The binder covers a stretch of β-sheet, with a neighbouring helix and nearby loops, on the REP element-mobilizing transposase RayT from Cytophagales. Much of this surface is hydrophobic, and one strand offers its backbone for hydrogen bonding.

Target sequence: MKYEFSIFIIYANRYKIRDHSGLYFVTFTIIGWLDLFVRRAYKDCIIDSLNYCVGGKGLQVHAYVIMTNHLHLIVSAAAGHNLVSTVRDFKKFTSKALLWLINEIPEARREWMLNNFNNEANRTKRGAEYILWKEGYHAR

The starting design, a 74-residue minibinder, pairs its first strand with that target strand and lays its first helix across the sheet.

Starting sequence: MSEEEEFFIVGLRPKEPKEENIEKSKELVSLLFEMAGFEVESIEVKVDGDSYKLFVRAKDKEGRERVFPVRAIR

In silico complex, binder last:
């Protein structure tokens, strides 16, 4: 049992989680692998955002882990909802919330982080002033 | 608030406490811990009324064994 369970985990890490529930493994990474989430306030921001998006429709969060510079979610789209757009909206919402928090709390890394996020925005030419999340997501 | 939660936080949405749901929950949590760089040793499940809680025993990259409570998602 334990050996078979471990093998399943290894395969799931390389492919999207497949079962009849339609669960997807997605990963969002802060540009440059910046350790934004070393501070609890930013982790709490993500947790609050997850709770909001669940209540806000379309994104069903089954499990999560928040690391120092990335997070992994196990999600599904509620019936009638599009997973791609739901994930995009979560990234957009959290980007705004995290940027606001960087500017509101005492943060020694503020200017350095904002410069990195601004440089990424300039590099991609997407019209935003700051880009926090690496482009796309990795569904598995 | 545990020291483990200060480094990373894991959450899970529990379902009805029946064998199939509990085993699926353990699978999901194990996957997340492995992705976080931990070697999962065991997962203890405590059924609590119409829900359940998970406690994960895992080793970090340096071989230190710790027990992590898993947060419940609303």
């Amino acid at each position: 049992m334990k050996y078979e369970f471990s093998i399943f985990i290894i395969y799931a890490n390389r492919y999207k989680i497949r079962d009849h529930s339609g669960l997807y493994f997605v990963t969002f990474t802060i540009i440059g692998w910046l350790d934004l989430f070393v501070r609890r306030a930013y982790k709490d921001c993500i947790i609050d955002s997850l709770n909001y998006c669940v209540g806000g429709k379309g994104l069903q969060v089954h499990a999560y882990v928040i690391m120092t510079n990335h997070l992994h979610l196990i999600v599904s789209a509620a019936a009638g909802h599009n997973l791609v757009s739901t994930v995009r909206d979560f990234k957009k919402f959290t980007s705004k919330a995290l940027l606001w928090l960087i500017n509101e709390i005492p943060e020694a890394r503020r200017e350095w982080m904002l410069n990195n996020f601004n440089n990424e925005a300039n590099r991609t030419k997407r019209g935003a002033e700051y880009i926090l999340w690496k482009e796309g997501y990795h569904a598995r | 608030m545990s020291e483990e939660e200060e480094f990373f936080i894991v959450g899970l949405r529990p379902k009805e406490p029946k064998e199939e749901n509990i085993e699926k929950s353990k699978e999901l949590v194990s996957l997340l811990f492995e992705m976080a760089g931990f070697e999962v040793e065991s997962i203890e499940v405590k059924v609590d009324g119409d829900s359940y809680k998970l406690f994960v025993r895992a080793k970090d990259k340096e071989g230190r064994e710790r027990v992590f409570p898993v947060r419940a998602i609303r």

All structures and binding outcomes here are computational estimates, and none has been measured.

Q: Binder Phe7, in a loop, grazes target Lys43, Ile66 and Thr68, while Leu28, in the helix, rests on target Ile74. What follows from Phe7 to Ile and Leu28 to Pro?

A: The design ranks far lower, and it cannot be placed reliably on the target. Proline probably disrupts the helix, though the replacements are not tested separately.

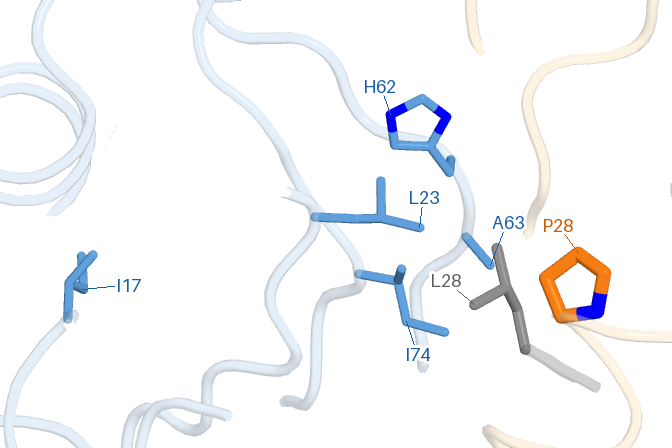
Leu28 to Pro near target His62 and Ile74, with the old side chain gray, the new one orange and target residues blue. These views use one predicted model apiece and draw its polar contacts as dashes; the text goes by what most predictions agree on, which may be fewer bonds.

Q: Binder Ala36, in the helix, touches target Met67. What about Ala36 to Glu, with Phe7 to Tyr at the lightly engaged loop position?

A: The pair is predicted to be neutral and is not kept. Tyr7 meets target Met67 and Thr68, and Glu36 hydrogen-bonds to target His70 and His72. Contacts lost by binder Met1 and Met35 may offset these additions.

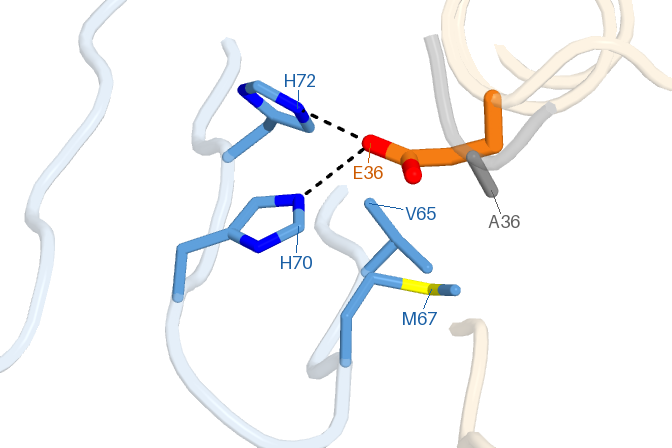
Ala36 to Glu beside target Met67, His70 and His72.

Q: Binder Phe8, just before the strand, covers target Val65 and Met67. How does Phe8 to Asn fare alongside Leu28 to Tyr, over target Ile74?

A: It ranks worse than the start. Tyr28 adds target Leu23 and His62, but binder Asn8 and Val10 are both out of contact with target Val65. Uncovering that hydrophobic spot is a plausible cost.

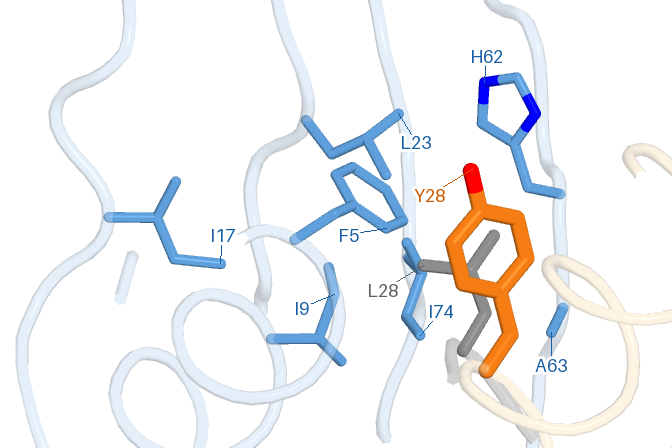
Leu28 to Tyr among target Leu23, His62 and Ile74.

Q: Binder Glu6 has a backbone hydrogen bond with target Lys43. In the helix, Lys24 forms a salt bridge with target Asp19, Glu27 touches target Phe5, and Lys26 has no lasting partner. What comes of Glu6 to Asp, Lys24 to Leu, Lys26 to Arg and Glu27 to Asp?

A: The set is expected to reduce affinity. Asp6 keeps the bond, Arg26 stays free, and Leu24 and Asp27 meet target Ile17 and Tyr15, respectively. The lost salt bridge may matter, but it is not isolated.

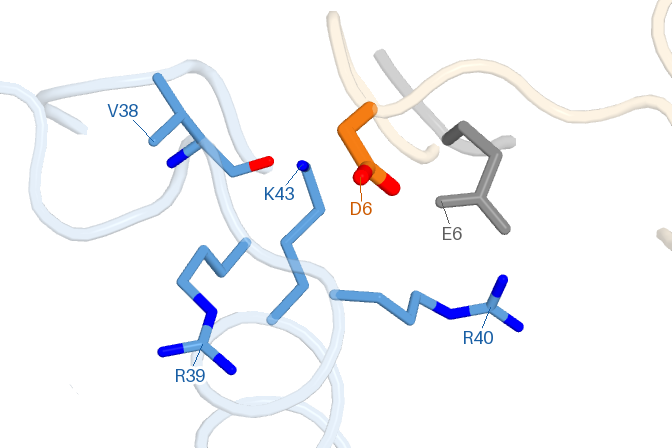
Glu6 to Asp near target Arg40 and Lys43.

Q: Binder Arg13, just past the strand, hydrogen-bonds to the backbone of target Val61 and His62. Ile73, in the binder's tail, touches target Val61 and Tyr64. What do Arg13 to Gln and Ile73 to Leu do?

A: They give a predicted gain, making this the best design so far. Gln13 shifts its backbone pairing from target His62 to Val61 and reaches Val54. Binder Leu73 adds target Leu50 and Asn51, and Arg74 gains a backbone hydrogen bond with that asparagine. Together they seem to seat this end closer to the target helix.

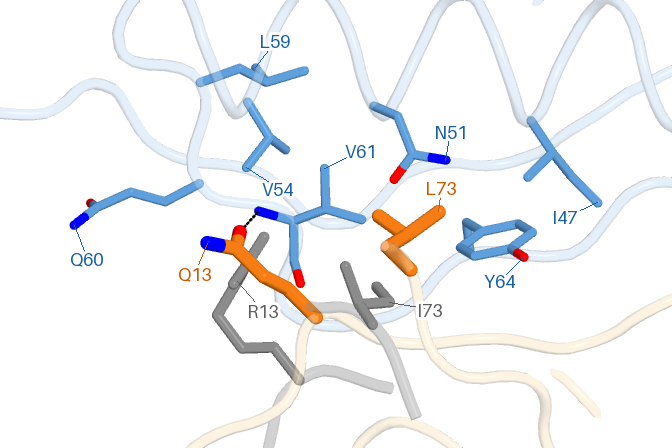
Ile73 to Leu and Arg13 to Gln by target Asn51, Val54, Val61 and Tyr64.

Q: Binder Leu73 now sits among target Leu50, Asn51, Val61 and Tyr64, while loop residue Lys15 skims target His62. What about Lys15 to Ala and Leu73 to Ala?

A: The predicted loss is large. Ala15 has no partner, Ala73 retains only target Tyr64, and Gln13 slips back to target His62. Alanine is probably too small to fill the hollow between target helix and strand.

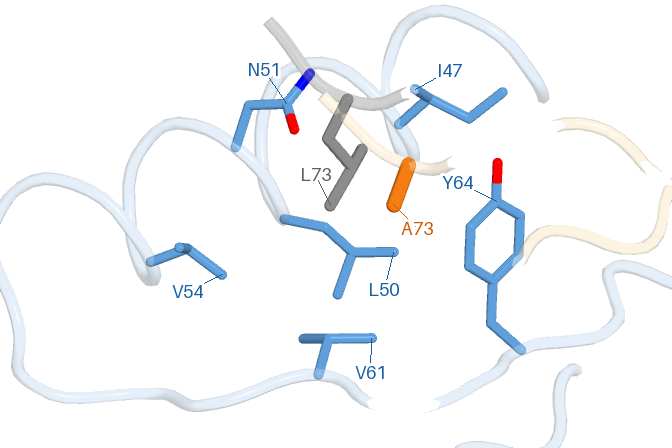
Leu73 to Ala facing target Leu50, Val61 and Tyr64.

Q: In the binder's opening loop, Glu3 brushes target Val38 and Arg40, and Glu6 now forms a salt bridge with that arginine. How do Glu3 to Asp and Glu6 to Ile compare?

A: The rank is essentially unchanged, and neither is kept. Asp3 is free, and Ile6 preserves the backbone bond with target Lys43, so the salt bridge appears dispensable.

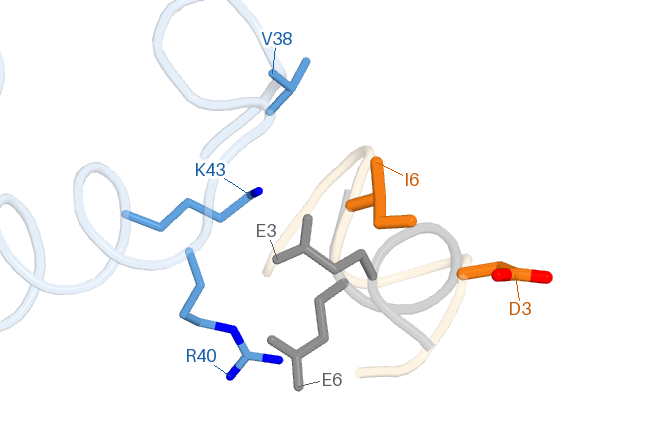
Glu6 to Ile and Glu3 to Asp near target Val38, Arg40 and Lys43.

Q: Binder Gly11 pairs backbone to backbone with target Tyr64, and Leu28 lies against target Leu23, His62 and Ile74. What happens with Gly11 to Val and Leu28 to Tyr?

A: This is predicted to be strongly deleterious. Tyr28 keeps the same neighbours, and Val11 stays paired while pressing on target Tyr64, but binder Glu6 and Gln13 lose backbone bonds. A side chain at position 11 may push the strand out of place.

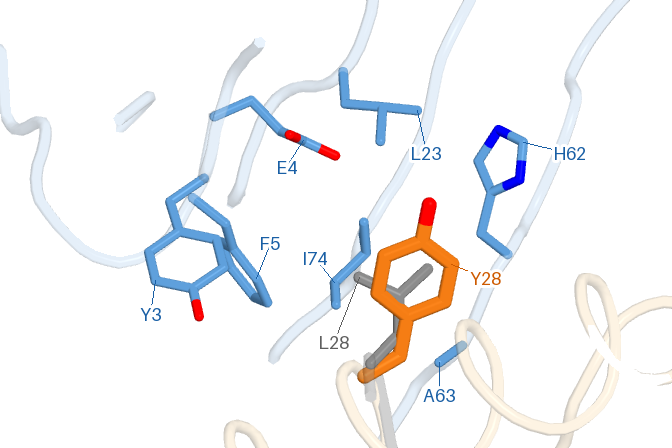
Leu28 to Tyr near target Phe5, Leu23, His62 and Ile74.

Q: Along the binder helix, Leu28 touches target Leu23, His62 and Ile74; Leu32 covers target Ala63 through Val65 and Ile74; and Met35 meets target Phe25 and His72. Terminal Arg74 bonds with target Asn51. What of Leu28 to Asn, Leu32 to Ile, Met35 to Arg and Arg74 to Gln?

A: The design ranks higher, and all four carry forward. Ile32 additionally reaches target His72 and Leu73, Asn28 gives up target Leu23, Arg35 keeps target Phe25, and Gln74 retains the backbone bond. Isoleucine's branching may suit the sheet, although the credit belongs to the group.

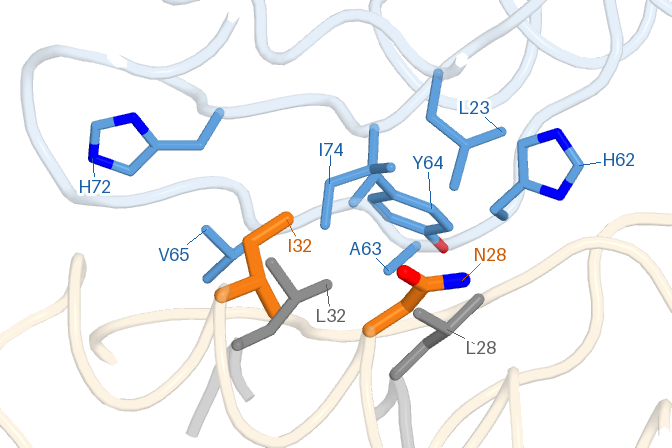
Leu32 to Ile and Leu28 to Asn over target His62, Val65, His72 and Ile74.

Q: Binder loop residue Leu12 only skirts target Val61 through Tyr64, and Gln74 bonds with target Asn51. How do Leu12 to Trp and Gln74 to Ile fare?

A: They rank far worse. Trp12 remains peripheral and Ile74 keeps the backbone bond, so the contacts do not explain the drop.

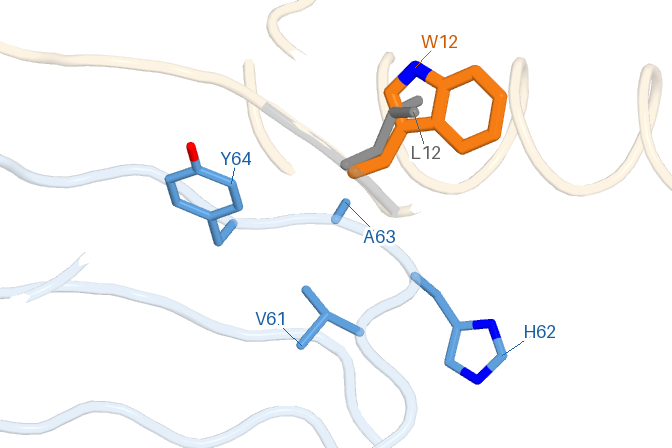
Leu12 to Trp alongside target Val61 through Tyr64.

Q: Binder Ile9, in the strand, lies against target Lys43, Ile47 and Tyr64, and Ile32 spans the sheet. Phe7 makes glancing contacts and loop residue Lys61 has no steady ones. What about Phe7 to Pro, Ile9 to Ala, Ile32 to Leu and Lys61 to Glu?

A: A large predicted loss follows, and the binder shifts. Ala9 stays paired with target Ile66 but loses isoleucine's side-chain partners, while Leu32 trades target Leu73 for Phe25. Pro7 and Glu61 touch little or nothing. Poorer filling at positions 9 and 32 may both contribute.

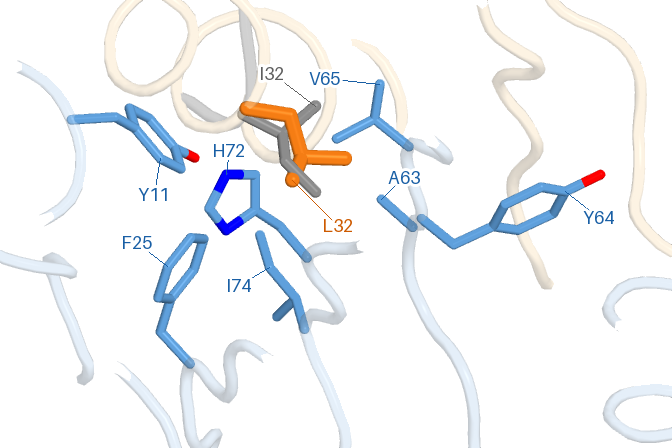
Ile32 to Leu near target Phe25, Val65 and Ile74, with the old binder laid onto the new pose.

Q: Binder loop residue Glu4 has no regular partner, and Asn28 touches target His62 and Ile74. What do Glu4 to Trp and Asn28 to Tyr bring?

A: No appreciable change is predicted, so the best design so far stands. Trp4 stays free and Tyr28 adds target Leu23, suggesting that tyrosine fits here without offering much.

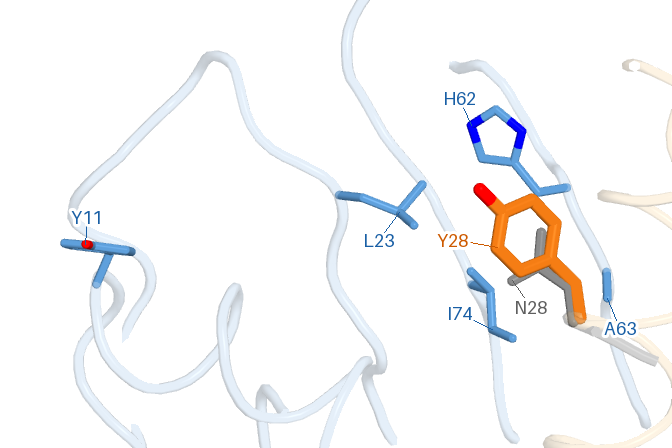
Asn28 to Tyr beside target Leu23, His62 and Ile74.

Q: Binder Gln13 touches target Val54 and hydrogen-bonds to Val61, while binder Leu73 contacts target Leu50, Val61 and Tyr64. What results from Gln13 to Met and Leu73 to Phe?

A: The pair is expected to reduce affinity sharply. The binder adopts a different pose, with Met13 disengaged and Phe73 against target Glu4 and Tyr64. Methionine lacks glutamine's hydrogen-bonding amide, and the ring may be too bulky for the hollow.

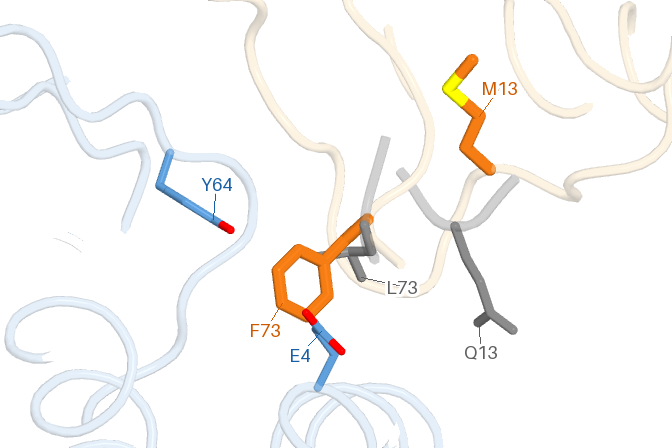
Leu73 to Phe and Gln13 to Met with target Glu4 and Tyr64, the old binder laid onto the new pose.

Q: Binder Glu3 is free, Gly11 pairs with target Tyr64, Ile32 covers the sheet and Leu73 occupies the hollow. Where do Glu3 to Asp, Gly11 to Val, Ile32 to Val and Leu73 to Ser leave the design?

A: It ranks far lower, with no dependable placement from which to read contacts. Crowding the strand while shrinking two hydrophobic side chains is a likely explanation.

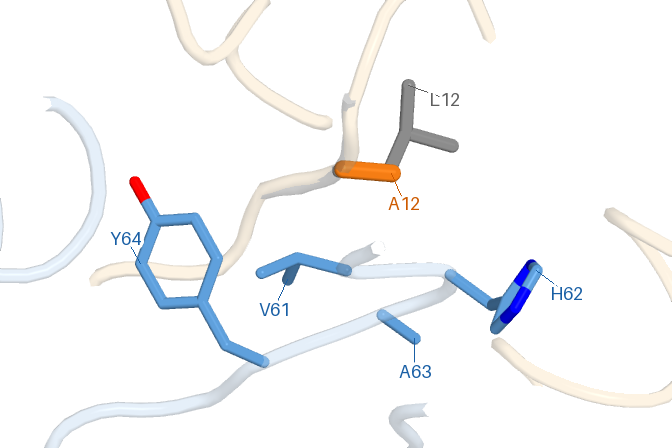
Ile32 to Val over target Phe25, Val65 and Ile74.

Q: Binder loop residue Arg71 sits near the like charge of target Arg40, and binder Leu73 contacts target Leu50, Val61 and Tyr64. What about Arg71 to Lys and Leu73 to Tyr?

A: They are predicted to be highly deleterious. Lys71 makes no lasting contact, and Tyr73 keeps leucine's partners and adds target Asn51. Binder Ile9 loses target Tyr64, perhaps through crowding by the ring, but the contacts explain little.

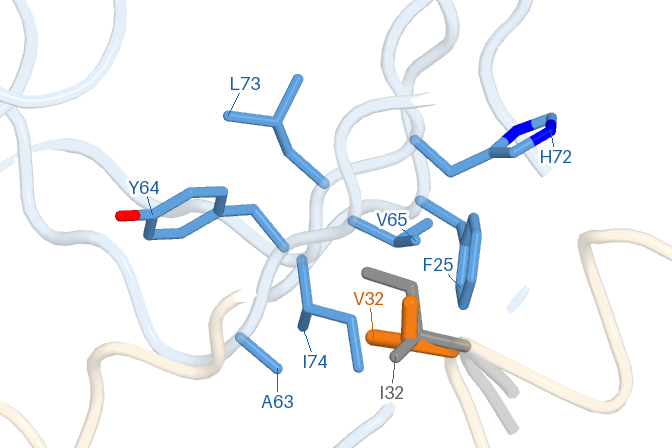
Leu73 to Tyr and Arg71 to Lys near target Arg40, Leu50 and Tyr64.

Q: Binder Phe8 rests on target Met67, and Phe33, in the helix, has no consistent target contact. What follows from Phe8 to Tyr and Phe33 to Leu?

A: The pair is expected to enhance affinity and joins the best design so far. Tyr8 keeps target Met67, and Leu33 just grazes target Val65. Binder Arg35 gains target His72 and Phe38 gains target Met67, so the benefit may come from the helix resettling.

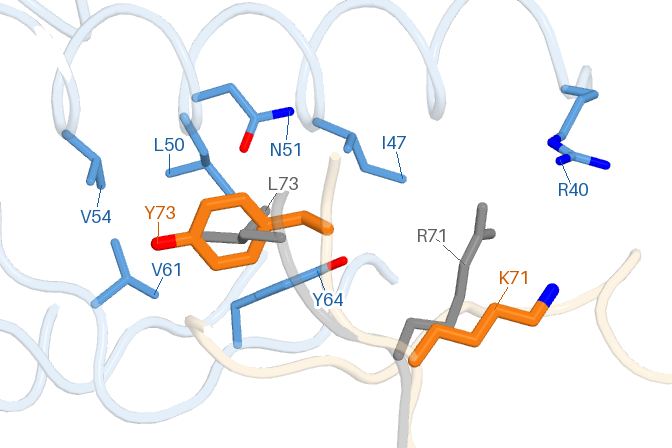
Phe8 to Tyr by target Val65 and Met67.

Q: Binder Leu12 skirts the target strand, Asn28 touches target His62 and Ile74, and binder Ile32 and Leu73 occupy the sheet and hollow. How do Leu12 to Ile, Asn28 to Leu, Ile32 to Leu and Leu73 to Ile compare?

A: The design ranks far worse. Ile12 gains target Ala63, but Leu28 loses target His62, Leu32 loses target Val65 and Leu73, and Ile73 loses target Leu50. Binder Gln13 also loosens. Leucine and isoleucine are isomers, so shape probably matters beyond hydrophobicity.

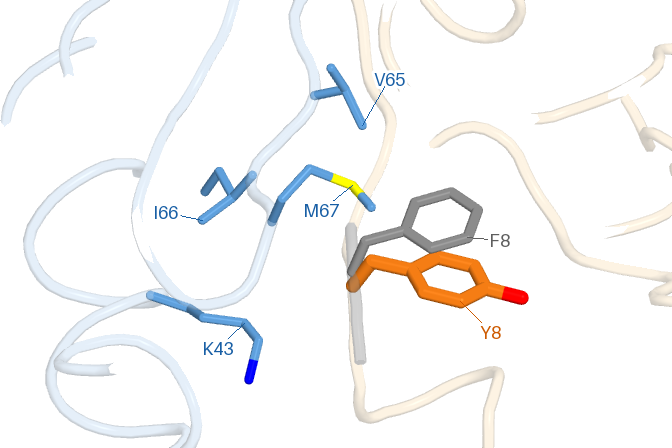
Ile32 to Leu and Asn28 to Leu over target Phe25, His62 and Ile74.

Q: Binder Glu6 forms a salt bridge with target Arg40, and Arg35 lies against target Phe25, His72 and Arg140. What do Glu6 to Asp and Arg35 to Tyr change?

A: The rank stays about level, and neither is adopted. Tyr35 keeps those neighbours and hydrogen-bonds to target Arg140, while Asp6 loses the salt bridge. The effects may be small or may cancel.

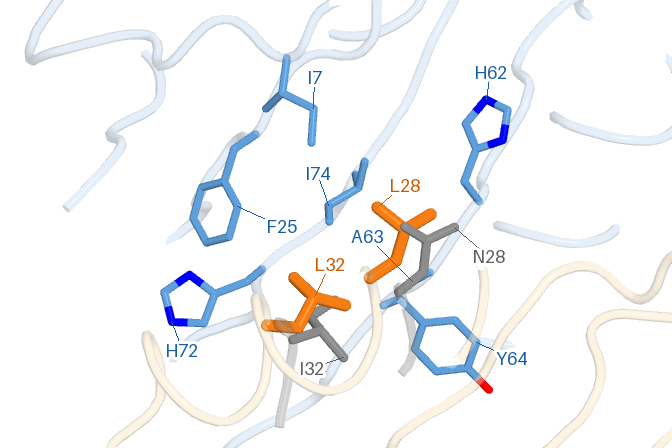
Arg35 to Tyr beside target Phe25, His72 and Arg140.

The best design overall carries Phe8 to Tyr, Arg13 to Gln, Leu28 to Asn, Leu32 to Ile, Phe33 to Leu, Met35 to Arg, Ile73 to Leu and Arg74 to Gln. It ranks far higher than the start, and its interface is predicted with confidence.

Final sequence: MSEEEEFYIVGLQPKEPKEENIEKSKENVSLILERAGFEVESIEVKVDGDSYKLFVRAKDKEGRERVFPVRALQ

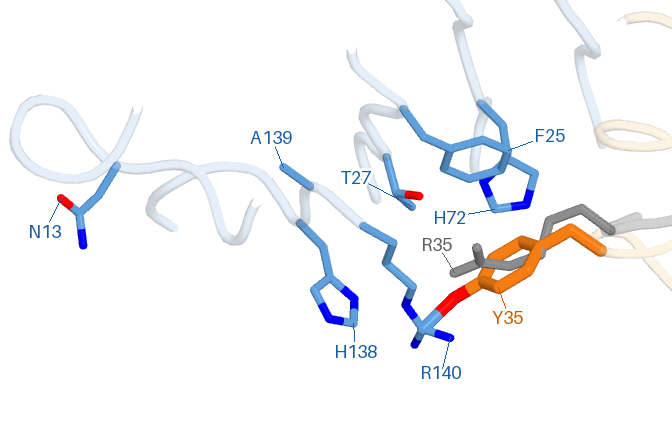

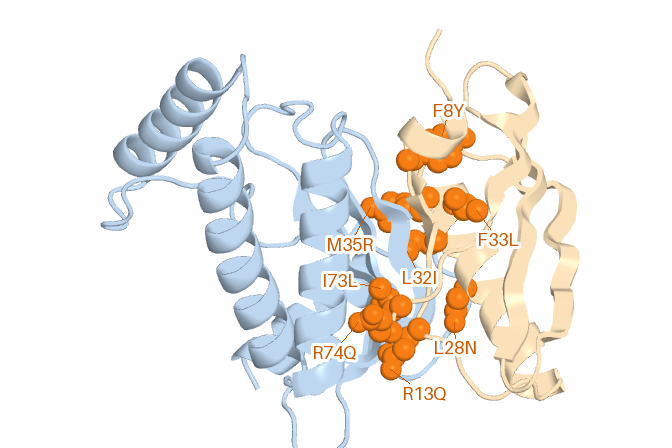

The final complex, with the target pale blue, the binder pale orange and side chains that differ from the start as orange spheres.

The predictions favor a binder whose strand pairs with the target backbone at Val61, Tyr64 and Ile66. That means a substantial hydrophobic side chain at binder position 9, glycine at 11 and a hydrogen-bonding glutamine at 13. They also favor isoleucine at binder position 32 over the sheet, leucine at 73 between target Leu50, Val61 and Tyr64, and an aromatic ring at 8 against target Met67. Binder positions 3, 4, 6 and 35 appear more forgiving.

Because the replacements come in groups, these preferences are inferences. They argue against proline in the binder helix, added bulk at 11, small side chains at 9 or 73, rings at 73, and treating leucine and isoleucine as interchangeable.